# Working through a nanobody interface with a PIN domain protein

The starting design is a 119-residue nanobody whose three binding loops sit against a mostly helical face of a PIN domain-containing protein from Methanospirillum.

Starting nanobody: QVKLQESGGGLVQPGESLTLSCAVSVRLFLFSNVGWYRQAPGKQREMVASIDRIRNTDYLDSVKGRFTVSRDNTKNTVKLQMNSLKPEDTAIYYCNADYEGYYDSEDYWGQGTQVTVSS

Target, possibly one domain of the full protein: MYYIDANVFIYAAIDNSDKGRWSRDVLQRVENNNIKAITSYLTWDEFTYALLKRINRAVAEEYSSFLFELHDLSFIPVDEKIIKSAGYFFSHYKLKPRDAIHIATAMSFDVKYMISEDSDFESIPLIKRMWMNDTWF

The two are predicted to dock like this:
């Protein structure tokens, strides 16, 4: 099982470089049941805001509901237990608050692999960041 | 398995209109670039219109102003509105979806739909 960070969805939707191409491969693997993945409901906020600011409202509205249609992708609520865990990661590993929520969510489901461009996750014990590689566990 | 199915072709008189539709079987291909191509007998296949994943469009010069491409992502379809049709628009029209994966570089084609404009 994998945790997918918000930047993967953003790149899949809007990026024309190798980052976008690779991110679309990730989502294709989820859709084809090749991998199972989780993410946070915070991902909807980050994805929708990125599309709104970088493209326009029409595209943001169109794509934001699509996130919930992806097969074998589970969205995890941000509850009090996750926020308390995020507080620990925020302080101990100097993460941005949103990154701390993503890592706390992954840890609450014992997910060992995080798919993310953000190298800040590389310092987290028990989590392996995956970005633009062809090795799948 | 990604499948594309064109519809809406037919026989029309010059000046008339047709709407072509392309249904895409996989929802994830919302993130694809989609193009309409045509091939007349004895000619090379040519791009007629395209719409990318963020709704930027491009058109062959000879159809610009007459043809309009659009996406209906709720129906997972791409449409080509063809107005003011001319005999030179006679061709088989194909839908193409390019997902632009890193490891999957192949695009997908429909079977085509015939458009015939009487001379």
């Amino acid at each position: 099982m994998y945790y997918i960070d918000a930047n993967v969805f953003i790149y899949a939707a809007i990026d024309n470089s190798d980052k976008g191409r690779w991110s679309r491969d990730v989502l294709q693997r989820v859709e084809n049941n090749n991998i199972k993945a989780i993410t946070s409901y915070l991902t909807w906020d980050e994805f929708t805001y990125a599309l709104l600011k970088r493209i326009n409202r029409a595209v943001a509205e169109e794509y934001s509901s699509f996130l919930f249609e992806l097969h074998d992708l589970s969205f995890i609520p941000v509850d009090e237990k996750i926020i308390k865990s995020a507080g620990y990661f925020f302080s101990h590993y100097k993460l941005k608050p949103r990154d701390a929520i993503h890592i706390a969510t992954a840890m609450s489901f014992d997910v060992k692999y995080m798919i993310s461009e953000d190298s800040d996750f590389e310092s987290i014990p028990l989590i392996k960041r995956m970005w633009m590689n062809d090795t799948w566990f | 398995q990604v499948k594309l199915q064109e519809s809406g072709g037919g026989l029309v008189q010059p000046g008339e209109s047709l709407t072509l539709s392309c249904a895409v079987s996989v929802r994830l291909f919302l993130f694809s670039n989609v193009g309409w191509y045509r091939q007349a007998p004895g000619k090379q296949r040519e791009m007629v219109a395209s719409i990318d994943r963020i709704r930027n469009t491009d058109y062959l010069d000879s159809v610009k102003g007459r043809f309009t491409v659009s996406r209906d992502n709720t129906k997972n379809t791409v449409k080509l509105q063809m107005n003011s049709l001319k005999p030179e628009d006679t061709a088989i029209y194909y839908c193409n979806a390019d997902y632009e994966g890193y490891y999957d570089s192949e695009d997908y084609w429909g079977q085509g739909t015939q458009v015939t404009v009487s001379s």

Numbering is sequential along each chain, with no antibody scheme. In CDR1, binder Leu28, Leu30 and Phe31 cover a patch around target Leu27, Tyr63 and Phe66. CDR2 reaches target Ile14, Asn16 and Glu62, while CDR3 lies along the helix bearing target Arg21, Arg24 and Asp25.

All structures and binding effects here are computed predictions, not laboratory measurements. Each trial modifies the reference, the best design so far, and only improvements carry forward.

## 1. F29M and Y99F

Binder Phe29 in CDR1 has no lasting target contact, while Tyr99 in CDR3 rests against target Arg24 and Gln28 and hydrogen-bonds to Arg24. What do F29M and Y99F do together?

Computed binding goes down sharply. No reliable pose emerges, and this trial cannot separate the two changes.

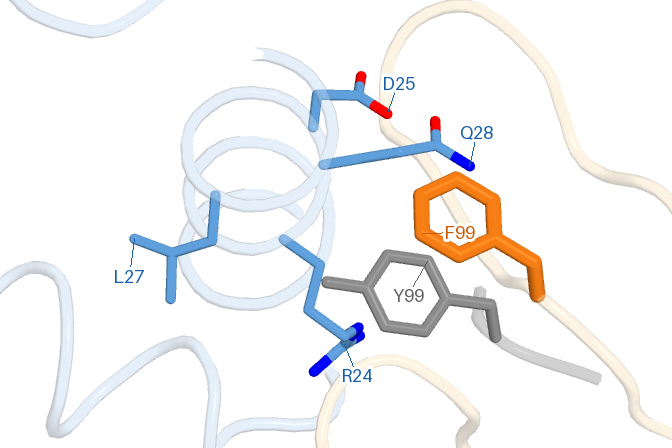
Y99F beside target Arg24, Asp25 and Gln28, with the old side chain gray, the new one orange and target residues blue. These views use one predicted model apiece and draw its polar contacts as dashes; the discussion ignores those that don't recur across predictions.

## 2. V34L and D104N

Binder Val34 in CDR1 lacks a stable contact, and Asp104 in CDR3 grazes target Asp25 and Gln28. What follows from V34L with D104N?

Computed binding goes up, making this the reference. Neither position alters its contacts. Removing a negative charge near target Asp25 may help, but neither change is tested alone.

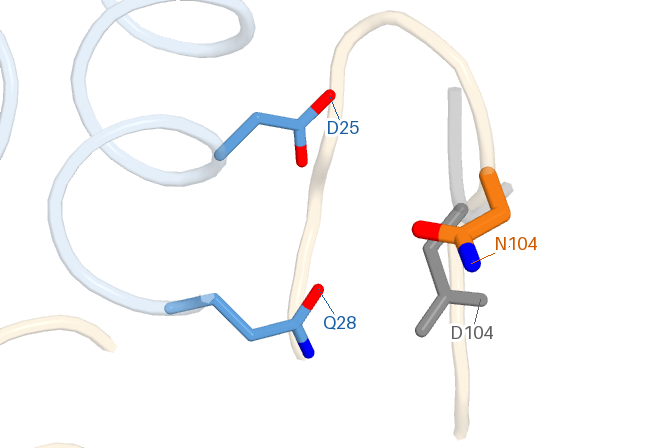
D104N near target Asp25 and Gln28.

## 3. F29M

In this reference, binder Phe29 lies against target Glu62 and Phe66. How does F29M fare alone?

It brings computed binding down. Methionine meets target Tyr63 and Phe66, while binder Leu30 loses its backbone hydrogen bond to Tyr63. The ring may help shape CDR1.

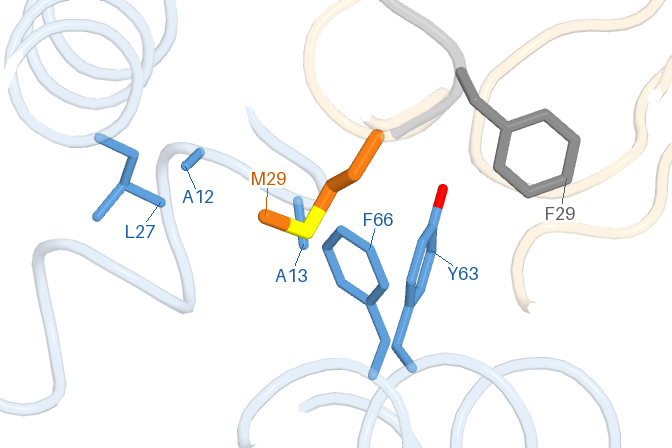
F29M near target Tyr63 and Phe66, with the old binder overlaid on the new pose.

## 4. G101D

Binder Gly101 in CDR3 only brushes target Arg21 and Asp25. What happens with G101D?

Computed binding falls steeply. The aspartate presses against target Arg24 and Asp25, and neighboring binder residues lose hydrogen bonds to Asp25. Repulsion between the carboxylates is a likely cause.

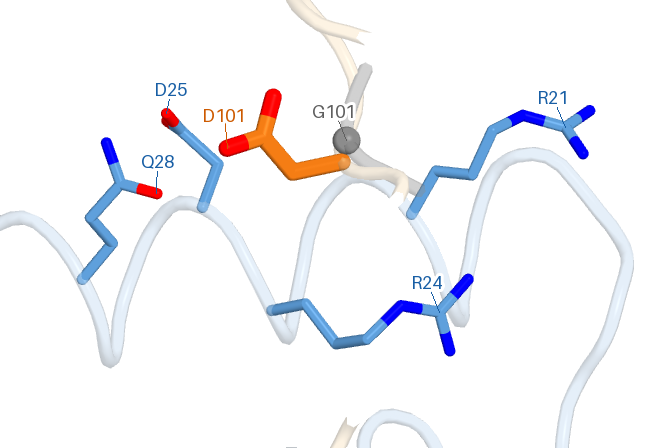
G101D among target Arg21, Arg24 and Asp25.

## 5. F31M

Binder Phe31 nestles among target Ala12, Ala13, Arg24, Leu27 and Leu70. What is the effect of F31M?

Computed binding goes down. Of those partners, methionine keeps only Arg24 and Leu27, suggesting that a broad ring fills this largely nonpolar site better.

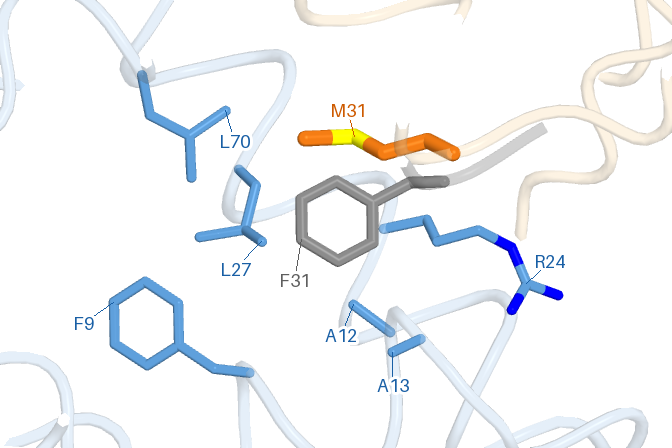
F31M facing target Ala12, Ala13, Arg24 and Leu27.

## 6. R27N

Binder Arg27 in CDR1 touches target Leu27 and Gln28 and forms a salt bridge with Glu31. Where does R27N lead?

It lowers computed binding. Asparagine merely skims target Glu31, Phe66 and Glu69, probably because it lacks arginine's reach and charge.

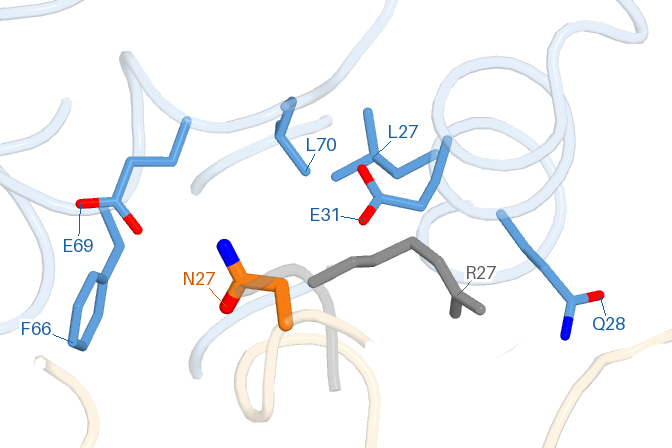
R27N near target Glu31, Phe66 and Glu69.

## 7. Y99F

Binder Tyr99 rests on target Arg24 and Gln28, with hydrogen bonds to Arg24 and Asp25. What does Y99F do alone?

Computed binding goes up, and this becomes the reference. Phenylalanine keeps the packing without the hydrogen bonds, while binder Leu28 gains contact with target Leu27, Gln28 and Glu31. The hydroxyl's bonds may not repay the cost of taking it out of water.

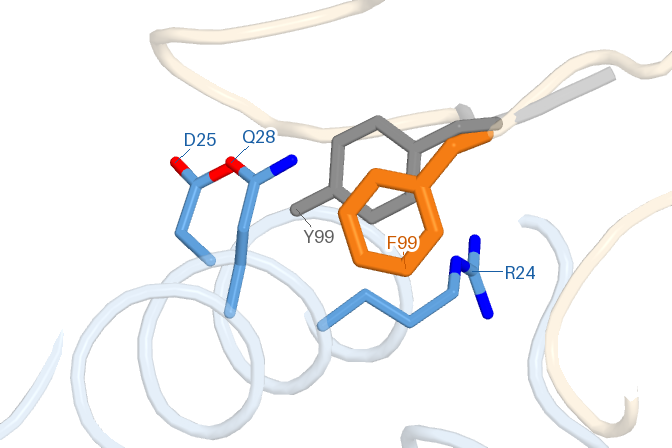
Y99F against target Arg24, Asp25 and Gln28.

## 8. F29M

Binder Phe29 now has no persistent target contact. How does F29M behave in this setting?

Computed binding goes far down. Methionine reaches target Phe66, but binder Leu28 loses target Leu27, Gln28 and Glu31. Again, the ring seems to organize its loop, which may also account for trial 1.

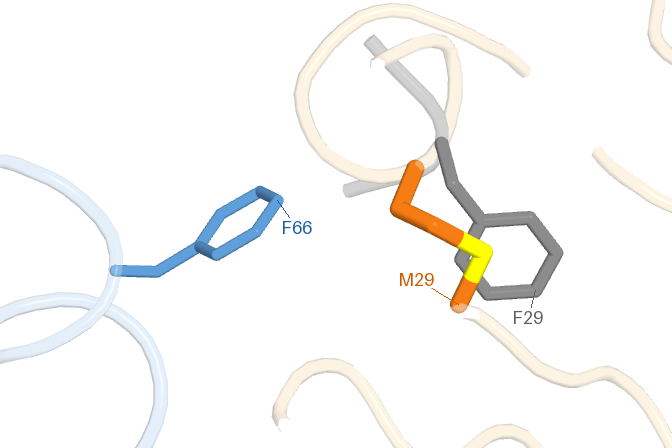
F29M beside target Phe66.

## 9. F31H and E100Y

Binder Phe31 contacts target Ala12, Ala13, Leu27 and Tyr63, and the backbone of binder Glu100 in CDR3 hydrogen-bonds to target Arg24. What comes of F31H with E100Y?

Computed binding drops heavily, and the nanobody cannot be placed with confidence. Polar histidine may suit the nonpolar site poorly, but either change could be responsible.

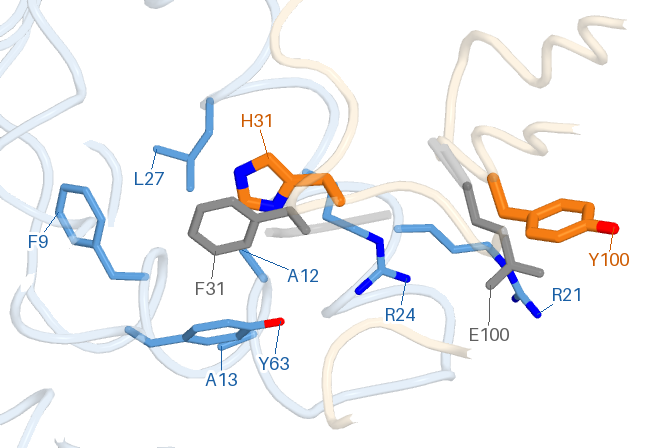
F31H and E100Y with target Ala12, Ala13, Arg21 and Arg24.

## 10. S32L

Binder Ser32 in CDR1 makes no consistent target contact. What does S32L do?

It raises computed binding and gives a new reference. Leucine has no steady partner either, so its own contacts do not explain the gain. The effect may be indirect: binder Arg27 gains a hydrogen bond to target Asn32, and binder Phe31 now meets target Arg24.

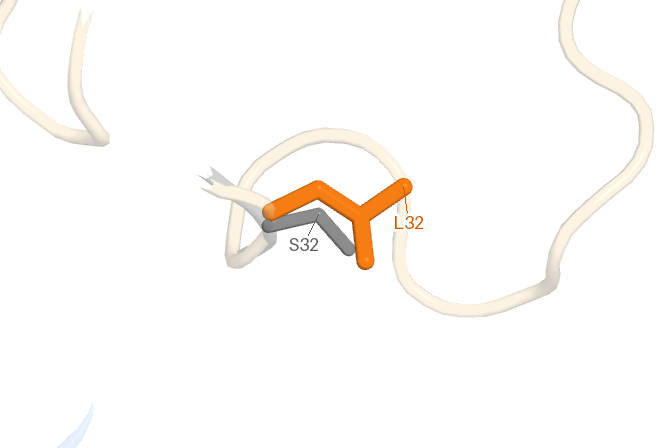
S32L, with no target residue close enough to draw.

## 11. L30T

Binder Leu30 leans on target Tyr63 and Phe66, its backbone hydrogen-bonding to Tyr63. How does L30T compare?

Computed binding goes down. Threonine holds on to Tyr63 but loses Phe66, so a longer, nonpolar side chain probably covers these aromatic rings better.

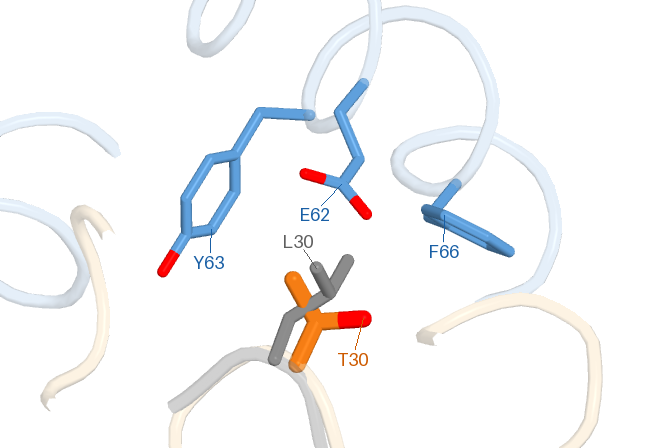
L30T beside target Glu62, Tyr63 and Phe66.

## 12. Y102N

Binder Tyr102 in CDR3 lies against target Asp18, Arg21, Trp22 and Met132, with backbone hydrogen bonds to Arg21 and Asp25. What results from Y102N?

Computed binding declines. Asparagine retains only the packing against Arg21 and the bond to Asp25, and is apparently too small to replace the ring.

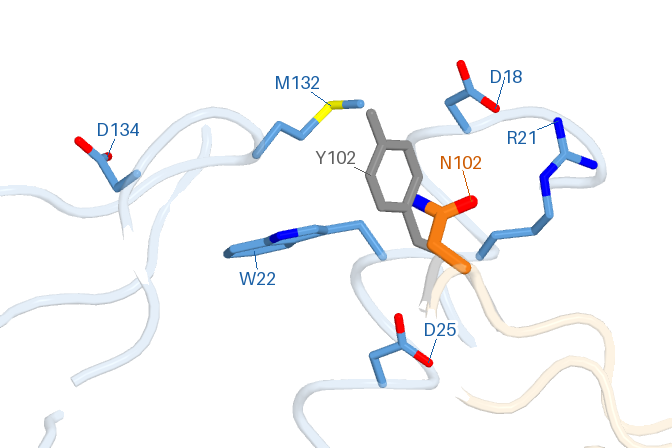
Y102N among target Asp18, Arg21, Trp22 and Met132.

## 13. Y102S

The same binder tyrosine spans target Asp18, Arg21, Trp22 and Met132. What about Y102S?

Here too computed binding goes down. Serine hydrogen-bonds to the backbone of target Trp22 and keeps the backbone bond to Asp25, which seems insufficient to offset the lost packing.

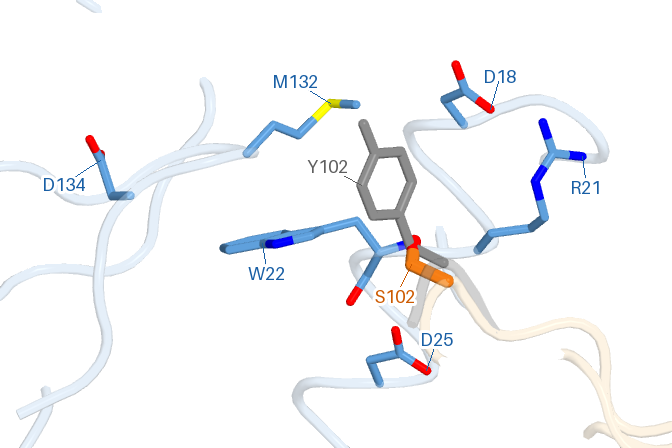
Y102S near target Arg21, Trp22 and Asp25.

## 14. I54F

Binder Ile54 in CDR2 fits against target Ile14, Ile55 and Val59. What happens with I54F?

There is a large fall in computed binding. Phenylalanine keeps those partners and adds target Tyr63, but binder Arg53 and Arg27 lose hydrogen bonds. The extra bulk may push the loops out of position.

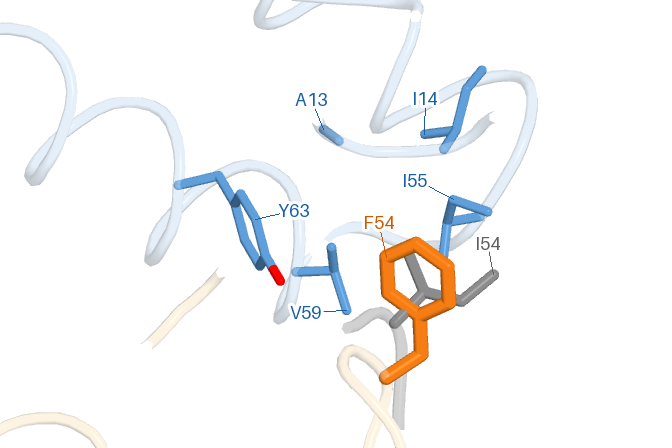
I54F against target Ile14, Ile55, Val59 and Tyr63.

## 15. R53I and F99Y

Binder Arg53 in CDR2 hydrogen-bonds to target Ala13, Asp15, Asn16 and Tyr63, beside the like-charged Arg24. Binder Phe99 rests on target Arg24 and Gln28. How do R53I and F99Y fare?

Computed binding goes down steeply. Isoleucine touches Asn16 and keeps only the backbone bond to Tyr63, while tyrosine restores bonds to target Arg24 and Asp25. Losing arginine's network probably hurts, but F99Y also reverses an earlier gain, so their shares are unknown.

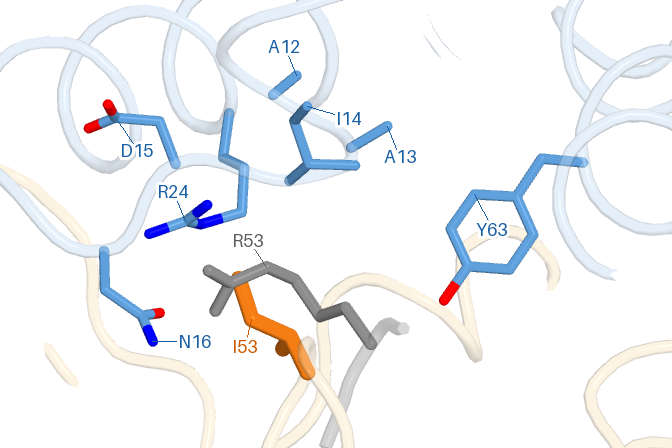
R53I near target Ala13, Asp15, Asn16 and Arg24.

## 16. L28T

Binder Leu28 sits among target Leu27, Gln28, Glu31 and Phe66. What is the effect of L28T?

It sends computed binding far down. Threonine touches only Glu31, and is likely too short and polar to bridge this patch.

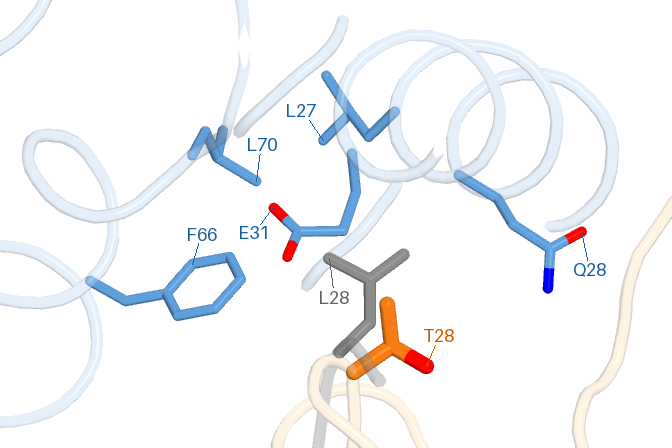
L28T facing target Leu27, Gln28, Glu31 and Phe66.

## 17. F99Y and Y102S

Binder Phe99 covers target Arg24 and Gln28, and binder Tyr102 covers target Asp18, Arg21, Trp22 and Met132. What do F99Y and Y102S do together?

Computed binding drops sharply. Tyr99 keeps its packing and bonds to the backbone of target Arg24, while Ser102 retains only its backbone bond to target Asp25. Trials 7 and 13 disfavor these residues separately, so their costs plausibly accumulate.

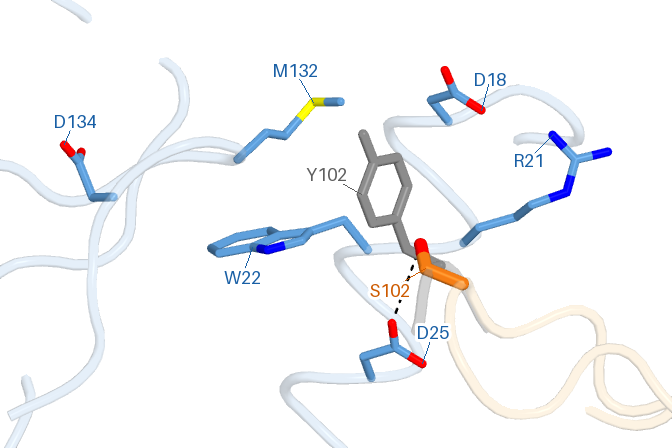
Y102S beside target Arg21, Trp22 and Asp25.

## 18. L28N

Binder Leu28 still contacts target Leu27, Gln28, Glu31 and Phe66. Where does L28N lead?

Computed binding goes down. Asparagine only grazes Gln28. Since it is close to leucine in size, nonpolar character appears to matter here.

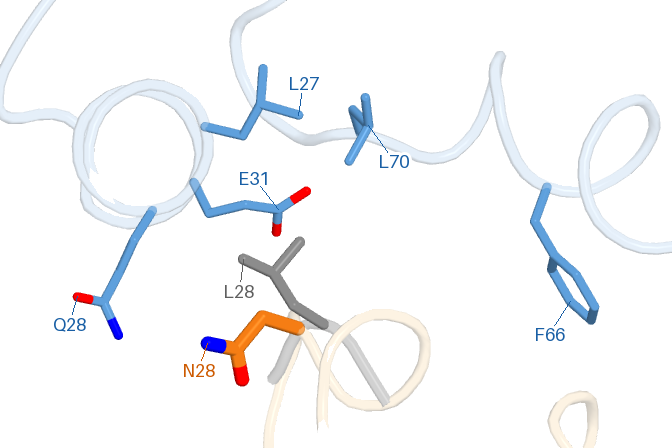
L28N near target Leu27, Gln28, Glu31 and Phe66.

## What this target wants from a binder

The best design comes from trial 10 and carries S32L, V34L, Y99F and D104N. Its computed binding is far above that of the start, and its interface is predicted with confidence.

Final nanobody: QVKLQESGGGLVQPGESLTLSCAVSVRLFLFLNLGWYRQAPGKQREMVASIDRIRNTDYLDSVKGRFTVSRDNTKNTVKLQMNSLKPEDTAIYYCNADFEGYYNSEDYWGQGTQVTVSS

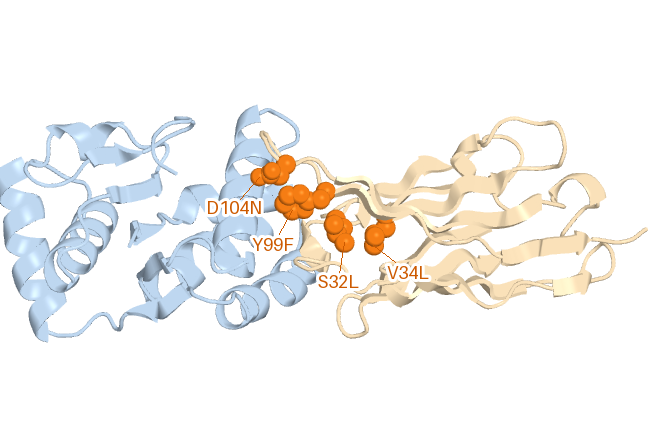
The final complex, with the target pale blue, the binder pale orange and side chains that differ from the start as orange spheres.

In CDR1, the predictions favor nonpolar Leu28, Leu30 and Phe31 over the patch around target Leu27, Tyr63 and Phe66, with binder Arg27 reaching target Glu31 and Asn32. Binder Phe29 and Leu32 are also preferred, perhaps for shaping the loop.

In CDR2, they favor compact Ile54 against target Ile14, Ile55 and Val59. The best design also keeps binder Arg53's hydrogen bonds and Arg55's salt bridge to target Glu62, though neither is tested alone.

In CDR3, they favor aromatic rings, with Phe99 on target Arg24 and Gln28 and Tyr102 on target Arg21 and Trp22. Binder Asn104 and Leu34 are supported only as a pair.

The predictions argue against trading the interface leucines or Tyr102 for small polar residues, replacing the CDR1 phenylalanines with methionine, putting a bulky ring at binder position 54, or placing a negative charge at position 101 beside target Asp25.